# Shaping a helical minibinder against a DUF3896 family protein

A tyrosine stood out at this site, its ring projecting from a target helix against an isoleucine, an arginine and a proline of the binder. The target was a DUF3896 family protein from *Ectobacillus funiculus*, and the design was a 91-residue minibinder. All structures and binding effects here were computed, and only experiments could confirm them.

Target sequence: MKKSYSYDEIKELLEQEKQKLIQQLKERKLTSKEQQTLHMSIANYEYILELVDMNHFNRGLQRSSQKKRK

Starting binder: SSELARQYNRFKAAIRVVGPKLSGEEKNDLVDGAIEFLAAYREFRSGEGDSAEARAELREVIREIKEVVSEFPEELRDRLMRALDRLEAAL

Modelled complex:
């Protein structure tokens, strides 16, 4: 896959995946282990969303150097 | 499906563990790879199109991420490489 995604598209994709997991927590009868797995999966998506925001908003703030890529 | 999903979650967890220790540029490279994997993974999970092609795309993205991770400091590589190896094996 070589398709380029915009920041808005990436945020939407990740939020959609996270919301699917949140919906499962609300709607399903789950064992304690299944609940914990879903919570961990949600936390993993939340961290990746933080990295995406950092990548998009803080590029100039974290480093002054910026490589142009074609 | 459930095995691939489990290994993908472990890869995301490895990112969460290692990520805070990476430089900003390393974080950027890793998240770019994770985004590409997410896009290919969604396509594979949708069940649309040829599953062999979708699987090949996932394998290629994994290879690209391994190249990125190979440039990280030695002490930070192992968890990510193991997660990527397991992910590739689950395809």
């Amino acid at each position: 896959m070589k398709k380029s995604y915009s920041y808005d598209e990436i945020k939407e994709l990740l939020e959609q995946e996270k919301q699917k997991l949140i919906q499962q927590l609300k709607e399903r009868k789950l064992t304690s282990k299944e609940q914990q797995t879903l919570h961990m999966s949600i936390a993993n998506y939340e961290y990746i969303l933080e990295l995406v925001d950092m990548n998009h908003f803080n590029r100039g703030l974290q480093r002054s150097s910026q490589k142009k890529r074609k | 499906s459930s095995e691939l999903a489990r290994q993908y979650n472990r890869f995301k967890a490895a990112i969460r563990v290692v990520g805070p220790k990476l430089s900003g540029e390393e974080k950027n490279d890793l998240v770019d790879g994770a985004i590409e994997f997410l896009a290919a993974y969604r396509e594979f999970r949708s069940g649309e199109g040829d599953s062999a092609e979708a699987r090949a795309e996932l394998r290629e993205v994994i290879r690209e991420i391994k190249e990125v991770v190979s440039e990280f400091p030695e002490e930070l590589r192992d968890r990510l490489m193991r997660a990527l190896d397991r992910l590739e094996a689950a395809l």

That tyrosine was target Tyr47. Binder helix 1 covered it and nearby target Ser41, Asn44 and Ile48. Binder helix 2 ran from target Asn55, past Leu51 and Val52, to Ile10, Leu13 and Leu14. Every replacement was made in the binder, and each mutant was compared with the parent sequence, meaning the best design up to that point.

## 1. p.Arg42Leu

The helix 2 replacement p.Arg42Leu was predicted to boost binding. Arg42 had rested on target Leu13, hydrogen-bonded to target Gln16 and paired with target Glu17. Leucine kept only the Leu13 contact, which binder Leu38 lost, while binder Arg45 took over the salt bridge despite lying near the positive target Lys20. A nonpolar side chain probably suited Leu13 better, with a neighbor supplying the charge. Leu42 was carried forward.

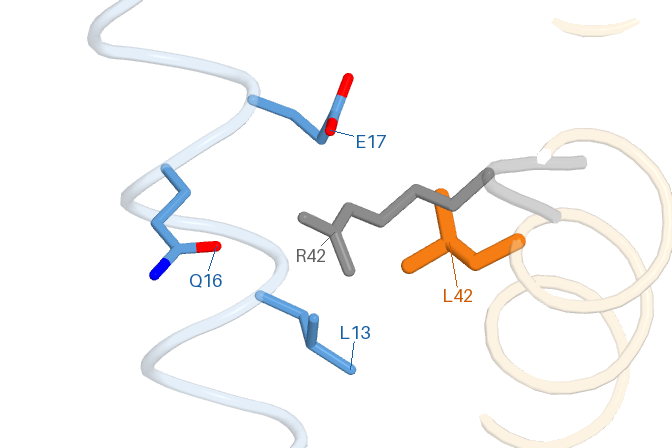
The p.Arg42Leu site, with the old side chain gray, the new one orange, and target Leu13, Gln16 and Glu17 blue. Dashes in these pictures mark polar contacts in a single prediction; some don't hold up in repeat predictions, and the text doesn't count them.

## 2. p.Gly19Ala

Computed binding went down sharply with p.Gly19Ala in helix 1. Like glycine, alanine only grazed target Tyr47, but binder Ile15 left that ring, Arg16 left target Ala43, and Lys12 lost a hydrogen bond to target Tyr45. Even a methyl group may have kept the helix from settling closely. Glycine stayed.

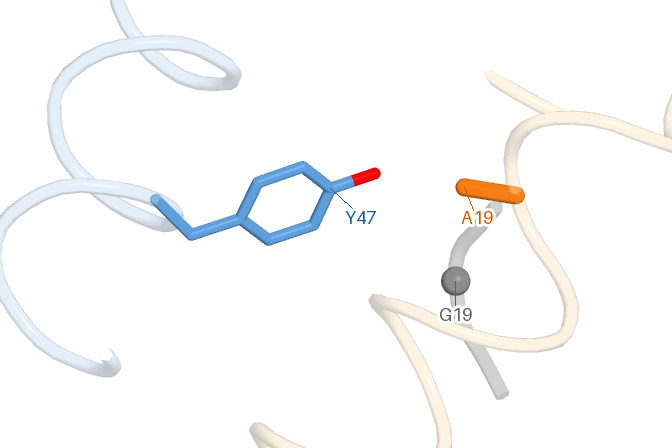
The p.Gly19Ala replacement beside target Tyr47.

## 3. p.Gly24Asp

Predicted affinity increased with p.Gly24Asp, at the start of helix 2. Glycine had made no consistent target contact, and aspartate merely brushed target Met54 and Asn58, too little to explain the gain. Aspartate often stabilizes the first turn of a helix and may have done so here. It joined the parent sequence.

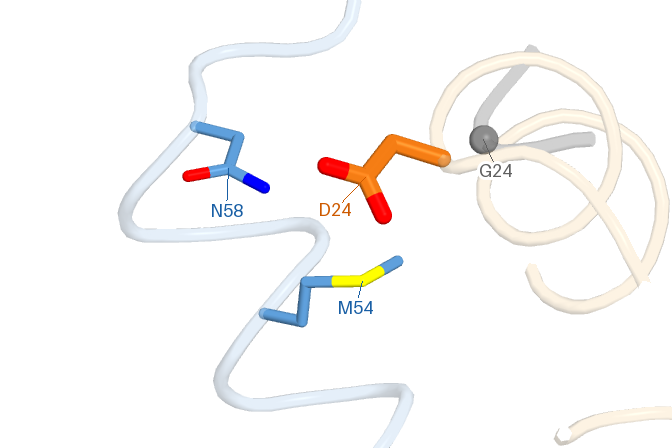
The p.Gly24Asp replacement with target Met54 and Asn58.

## 4. p.Leu38Gln

In helix 2, p.Leu38Gln was predicted to be very harmful. Glutamine still lay against target Leu14, as leucine had, but binder Lys12 lost its hydrogen bond to target Tyr45. The likely cost was pressing a polar amide against a hydrophobic surface, and the mutant was dropped.

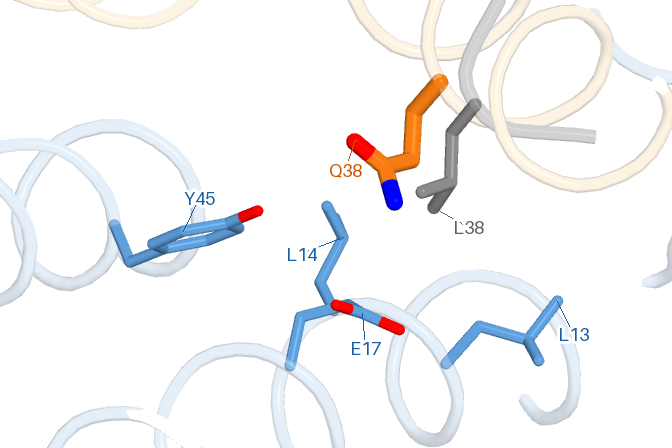
The p.Leu38Gln replacement among target Leu13, Leu14, Glu17 and Tyr45.

## 5. p.Asn28Phe

The p.Asn28Phe replacement in helix 2 was predicted to diminish binding greatly. Asn28 had both leaned on and hydrogen-bonded to target Asn55. The mutant could not be placed reliably, so its contacts were unknown, although a bulky ring could not have supplied that hydrogen bond. Asparagine was retained.

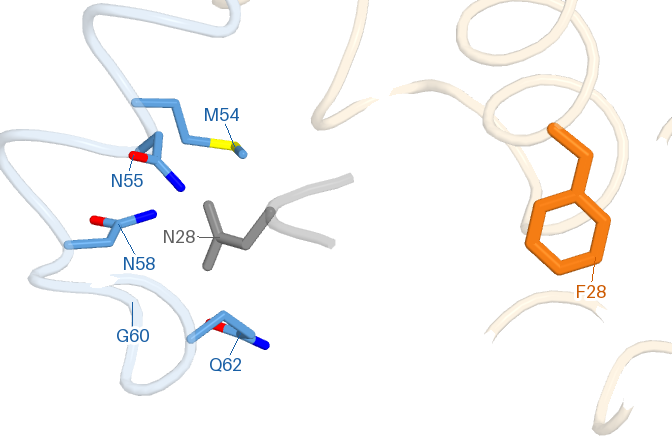
The p.Asn28Phe mutant laid onto the earlier design's pose, near target Met54, Asn55 and Asn58.

## 6. p.Ile35Val

Midway along helix 2, p.Ile35Val was predicted to be harmless but no help. Isoleucine had spanned target Ile10 and Val52, whereas the shorter valine reached only Ile10. The contact with Val52 thus appeared dispensable at this position. The parent sequence kept Ile35.

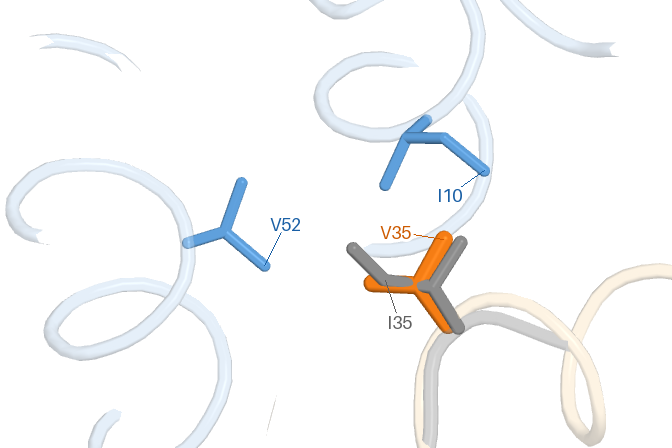
The p.Ile35Val replacement with target Ile10 and Val52.

## 7. p.Gly19Ala

Made again, now alongside Asp24, p.Gly19Ala greatly decreased predicted affinity. This time alanine sat against target Tyr47, which glycine had only skimmed, but the binder shifted. Its Ile15 left the ring, and Asn9 and Lys12 lost contacts with target Asn44, although Asn28 gained one with target Arg59. The methyl group again seemed to unseat helix 1, and it was not kept.

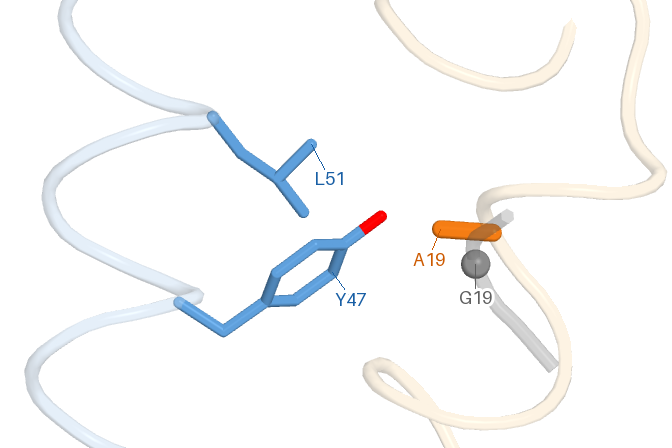
The p.Gly19Ala replacement with target Tyr47 and Leu51.

## 8. p.Lys12Val

With p.Lys12Val in helix 1, computed binding went down steeply. Lysine had stretched across target Asn44, Tyr45 and Ile48, hydrogen-bonding to Tyr45, whereas valine met only Asn44 and Ile48. The binder moved, bringing Asn9 against target Asn44 but taking Ile15 and Pro20 off target Tyr47 and Lys27 off target Leu51. Lysine's reach and polar tip probably both mattered, and it stayed.

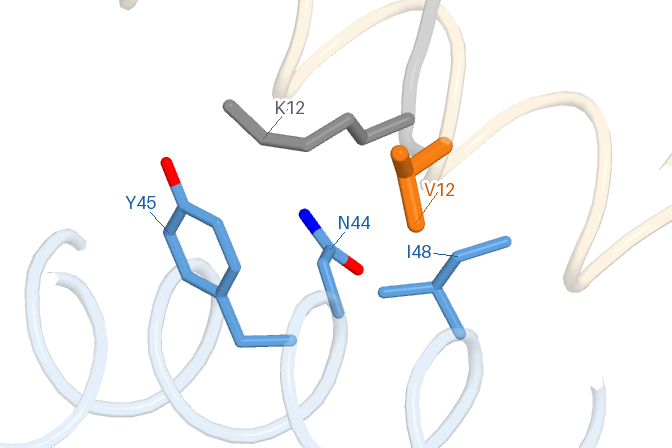
The p.Lys12Val replacement facing target Asn44, Tyr45 and Ile48.

## 9. p.Glu25Thr

Predicted affinity was essentially unchanged by p.Glu25Thr, early in helix 2. Neither side chain engaged the target consistently, which fitted the neutral result. Glu25 remained in the parent sequence.

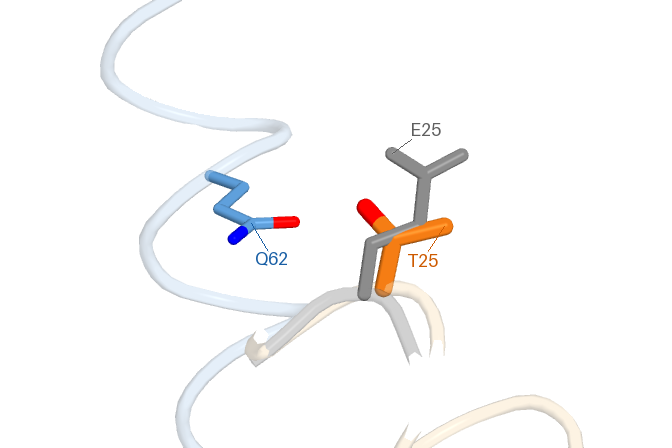
The p.Glu25Thr replacement with target Gln62.

## 10. p.Asp32Glu

The helix 2 replacement p.Asp32Glu was predicted to be helpful. Aspartate had scarcely reached target Asn55, whereas glutamate hydrogen-bonded to it. The extra methylene apparently brought the same carboxylate within bonding distance. Glu32 was carried forward.

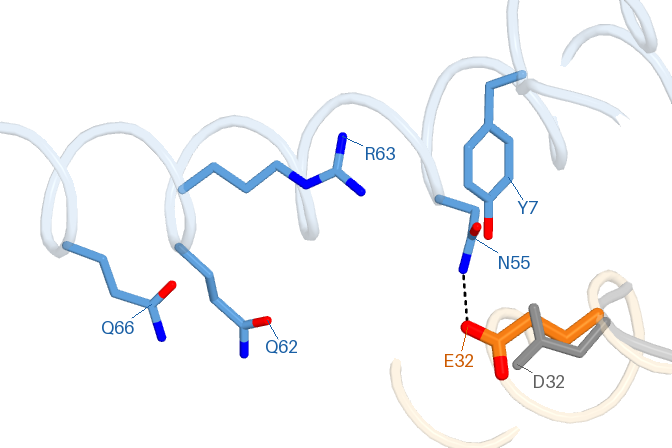
The p.Asp32Glu replacement with target Tyr7, Asn55, Gln62 and Arg63.

## 11. p.Leu38Tyr and p.Arg45Ser

Together, p.Leu38Tyr and p.Arg45Ser in helix 2 left computed binding about level. Leu38 had contacted target Ile10 and Leu14, while tyrosine lay on Leu13 and Leu14, plausibly offering a nonpolar face that glutamine had lacked. Serine gave up the salt bridge to target Glu17 but also removed a positive charge near target Lys20.

Elsewhere, binder Arg16 settled against target Asn44, and Gly19 and Glu25 gained backbone hydrogen bonds with target Tyr47 and Arg59, respectively. Binder Asn9 lost hydrogen bonds to target Ser41 and Asn44, and Lys12 left Asn44. Gains and losses may have canceled, and neither replacement was kept.

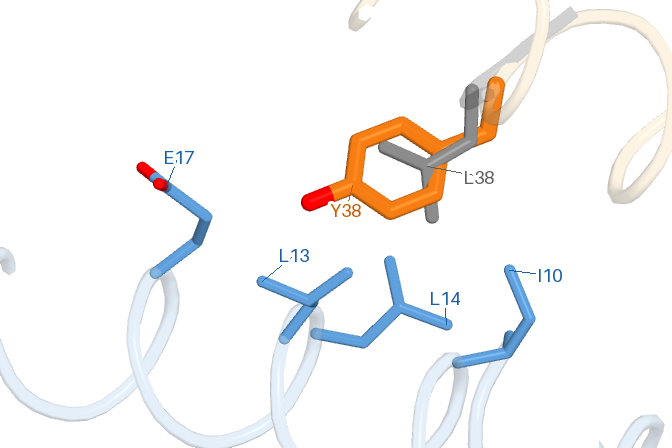
The p.Leu38Tyr replacement among target Ile10, Leu13, Leu14 and Glu17.

## 12. p.Asn28Phe

Repeated with Glu32 present, p.Asn28Phe was predicted to be severely harmful. It removed the amide that hydrogen-bonded to target Asn55, and again no dependable binding arrangement emerged. The bond from binder Glu32 to the same target residue apparently could not compensate. Asn28 stayed.

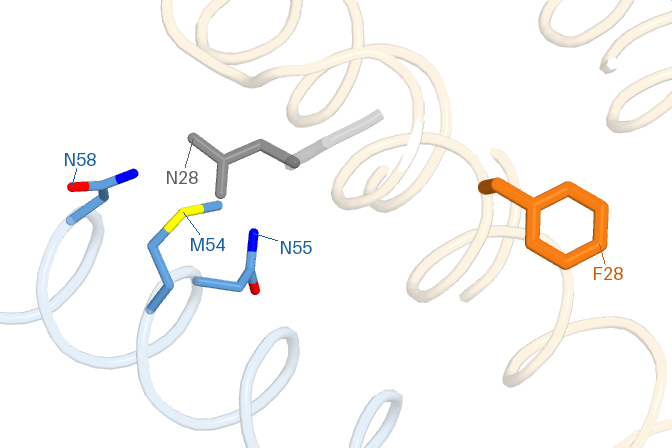
The p.Asn28Phe mutant superimposed on the earlier design's pose, with target Met54, Asn55 and Asn58.

## 13. p.Arg16Val and p.Asn28Arg

Combining p.Arg16Val in helix 1 with p.Asn28Arg in helix 2 decreased predicted affinity drastically. In the parent sequence, Arg16 lay along target Ala43 and Tyr47 and hydrogen-bonded to target Asn44, while Asn28 bonded to target Asn55. The mutant's position was too uncertain to reveal new contacts. Valine may have been too short or arginine too large, but their effects could not be separated. Both were discarded.

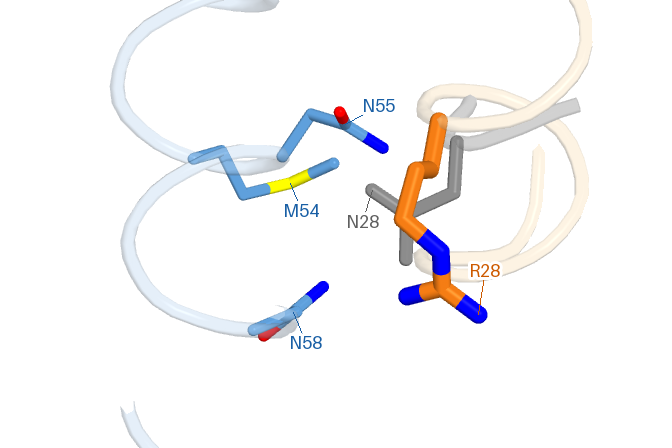
The p.Asn28Arg replacement laid onto the earlier design's pose, beside target Met54, Asn55 and Asn58.

## 14. p.Arg16Lys and p.Glu36Asp

The pair p.Arg16Lys and p.Glu36Asp, in helices 1 and 2, was predicted to diminish binding. Lysine lay against target Ala43, Asn44 and Tyr47 but lacked arginine's hydrogen bond to Asn44. Asp36 formed a salt bridge with target Lys2, which glutamate had hardly met. Meanwhile, binder Asn9 lost hydrogen bonds to target Ser41 and Asn44, and Lys12 came off Asn44. The losses along helix 1 perhaps outweighed the new bridge, though neither replacement could be blamed alone. Neither was retained.

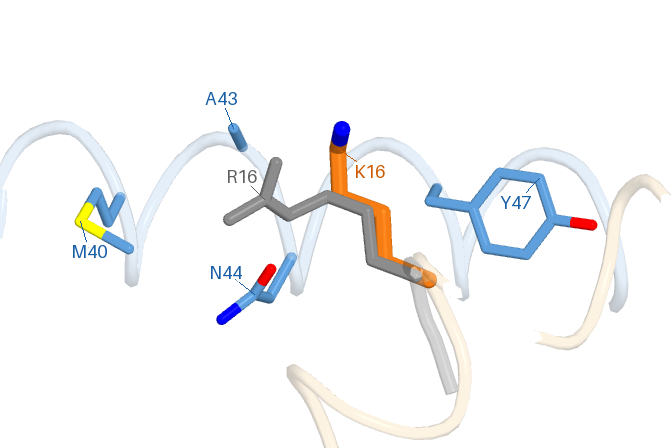
The p.Arg16Lys replacement with target Met40, Ala43, Asn44 and Tyr47.

## 15. p.Leu42Arg

Computed binding went far down with the helix 2 reversion p.Leu42Arg. Arginine rested on target Leu13 as leucine had, without recovering its original polar contacts. The binder shifted, losing hydrogen bonds from Asn9 to target Ser41 and Asn44, along with the contact between Lys12 and target Asn44. This supported a nonpolar preference at position 42, where leucine remained.

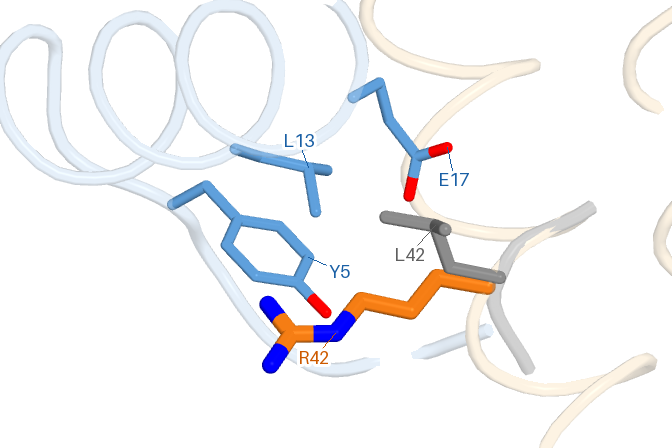
The p.Leu42Arg replacement with target Tyr5, Leu13 and Glu17.

## 16. p.Asn9Asp and p.Glu25Asp

Introducing p.Asn9Asp in helix 1 and p.Glu25Asp in helix 2 increased predicted affinity. Asp9 gave up asparagine's hydrogen bonds to target Ser41 and Asn44 and only grazed them. Asp25, unlike the unengaged glutamate, made a salt bridge and a backbone hydrogen bond with target Arg59, while binder Glu32 settled against target Asn55. Pairing with Arg59 was a plausible source of the gain, but neither replacement was tested alone. Both were carried forward.

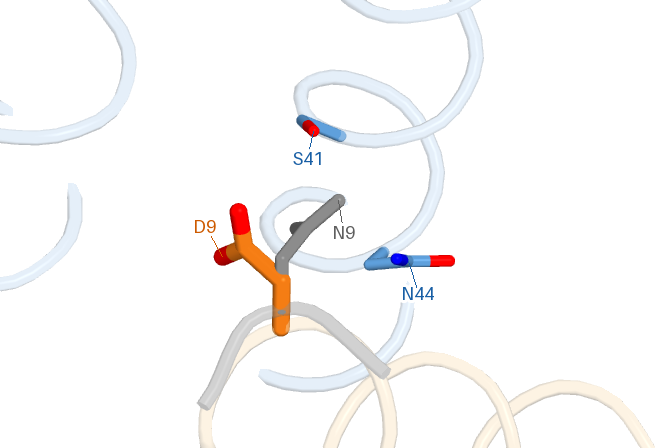
The p.Asn9Asp replacement beside target Ser41 and Asn44.

## 17. p.Glu36Asp and p.Glu57Phe

Jointly, p.Glu36Asp in helix 2 and p.Glu57Phe in helix 3 were predicted to be highly harmful. Glu36 had by now formed a salt bridge with target Arg69, whereas Glu57 had no lasting target contact. No trustworthy complex emerged, leaving the cause unresolved: aspartate might have fallen short of Arg69, or phenylalanine might have disturbed the binder's fold. The parent sequence was unchanged.

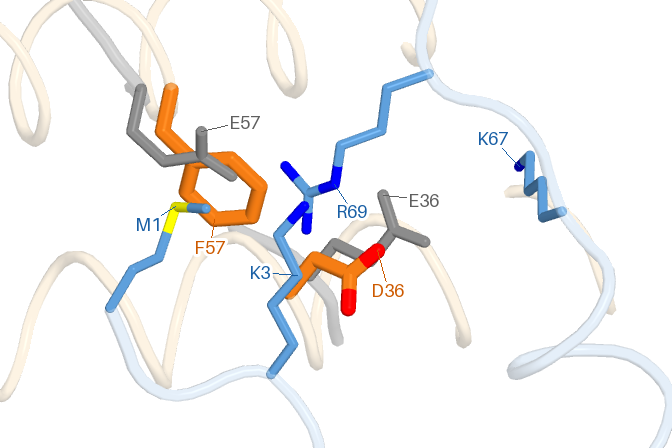
The p.Glu57Phe and p.Glu36Asp replacements laid onto the earlier design's pose, with target Met1, Lys3, Lys67 and Arg69.

## The final design and the target's preferences

Mutant 16 was the best design overall, with predicted binding far above that of the start. It carried p.Asn9Asp, p.Gly24Asp, p.Glu25Asp, p.Asp32Glu and p.Arg42Leu.

Final binder: SSELARQYDRFKAAIRVVGPKLSDDEKNDLVEGAIEFLAAYLEFRSGEGDSAEARAELREVIREIKEVVSEFPEELRDRLMRALDRLEAAL

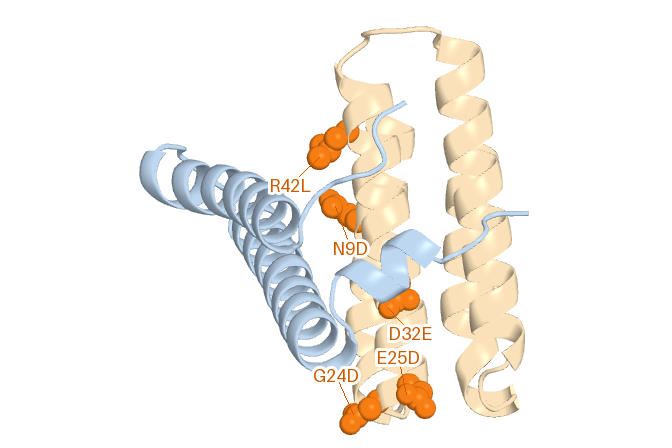
The final complex, with the target pale blue, the binder pale orange, and side chains that differ from the start as orange spheres.

On binder helix 1, the predictions favored long side chains with polar tips, Lys12 and Arg16, around target Asn44. Binder Ile15 and Pro20 rested on target Tyr47, with glycine preferred at position 19. The hydrogen bonds of binder Asn9 appeared expendable, at least when Asp9 arrived with Asp25.

On helix 2, the modelled interface relied on a nonpolar stripe of Val31, Ile35, Leu38, Ala39 and Leu42, covering target Tyr5, Ile10, Leu13, Leu14, Leu51 and Val52. Valine was tolerated at 35, as was tyrosine at 38 alongside Ser45. Toward the start of that helix, the predictions favored polar residues: Asp24 in the first turn, Asn28 and Glu32 hydrogen-bonding to target Asn55, and an acidic cluster of Asp25, Asp29 and Glu32 around target Arg59.

They argued against alanine at binder position 19, a short branched residue at 12, bulk at 28, a polar amide at 38 and arginine at 42. Replacements at 16, 36 and 57 also warranted caution, although they were tested only in pairs.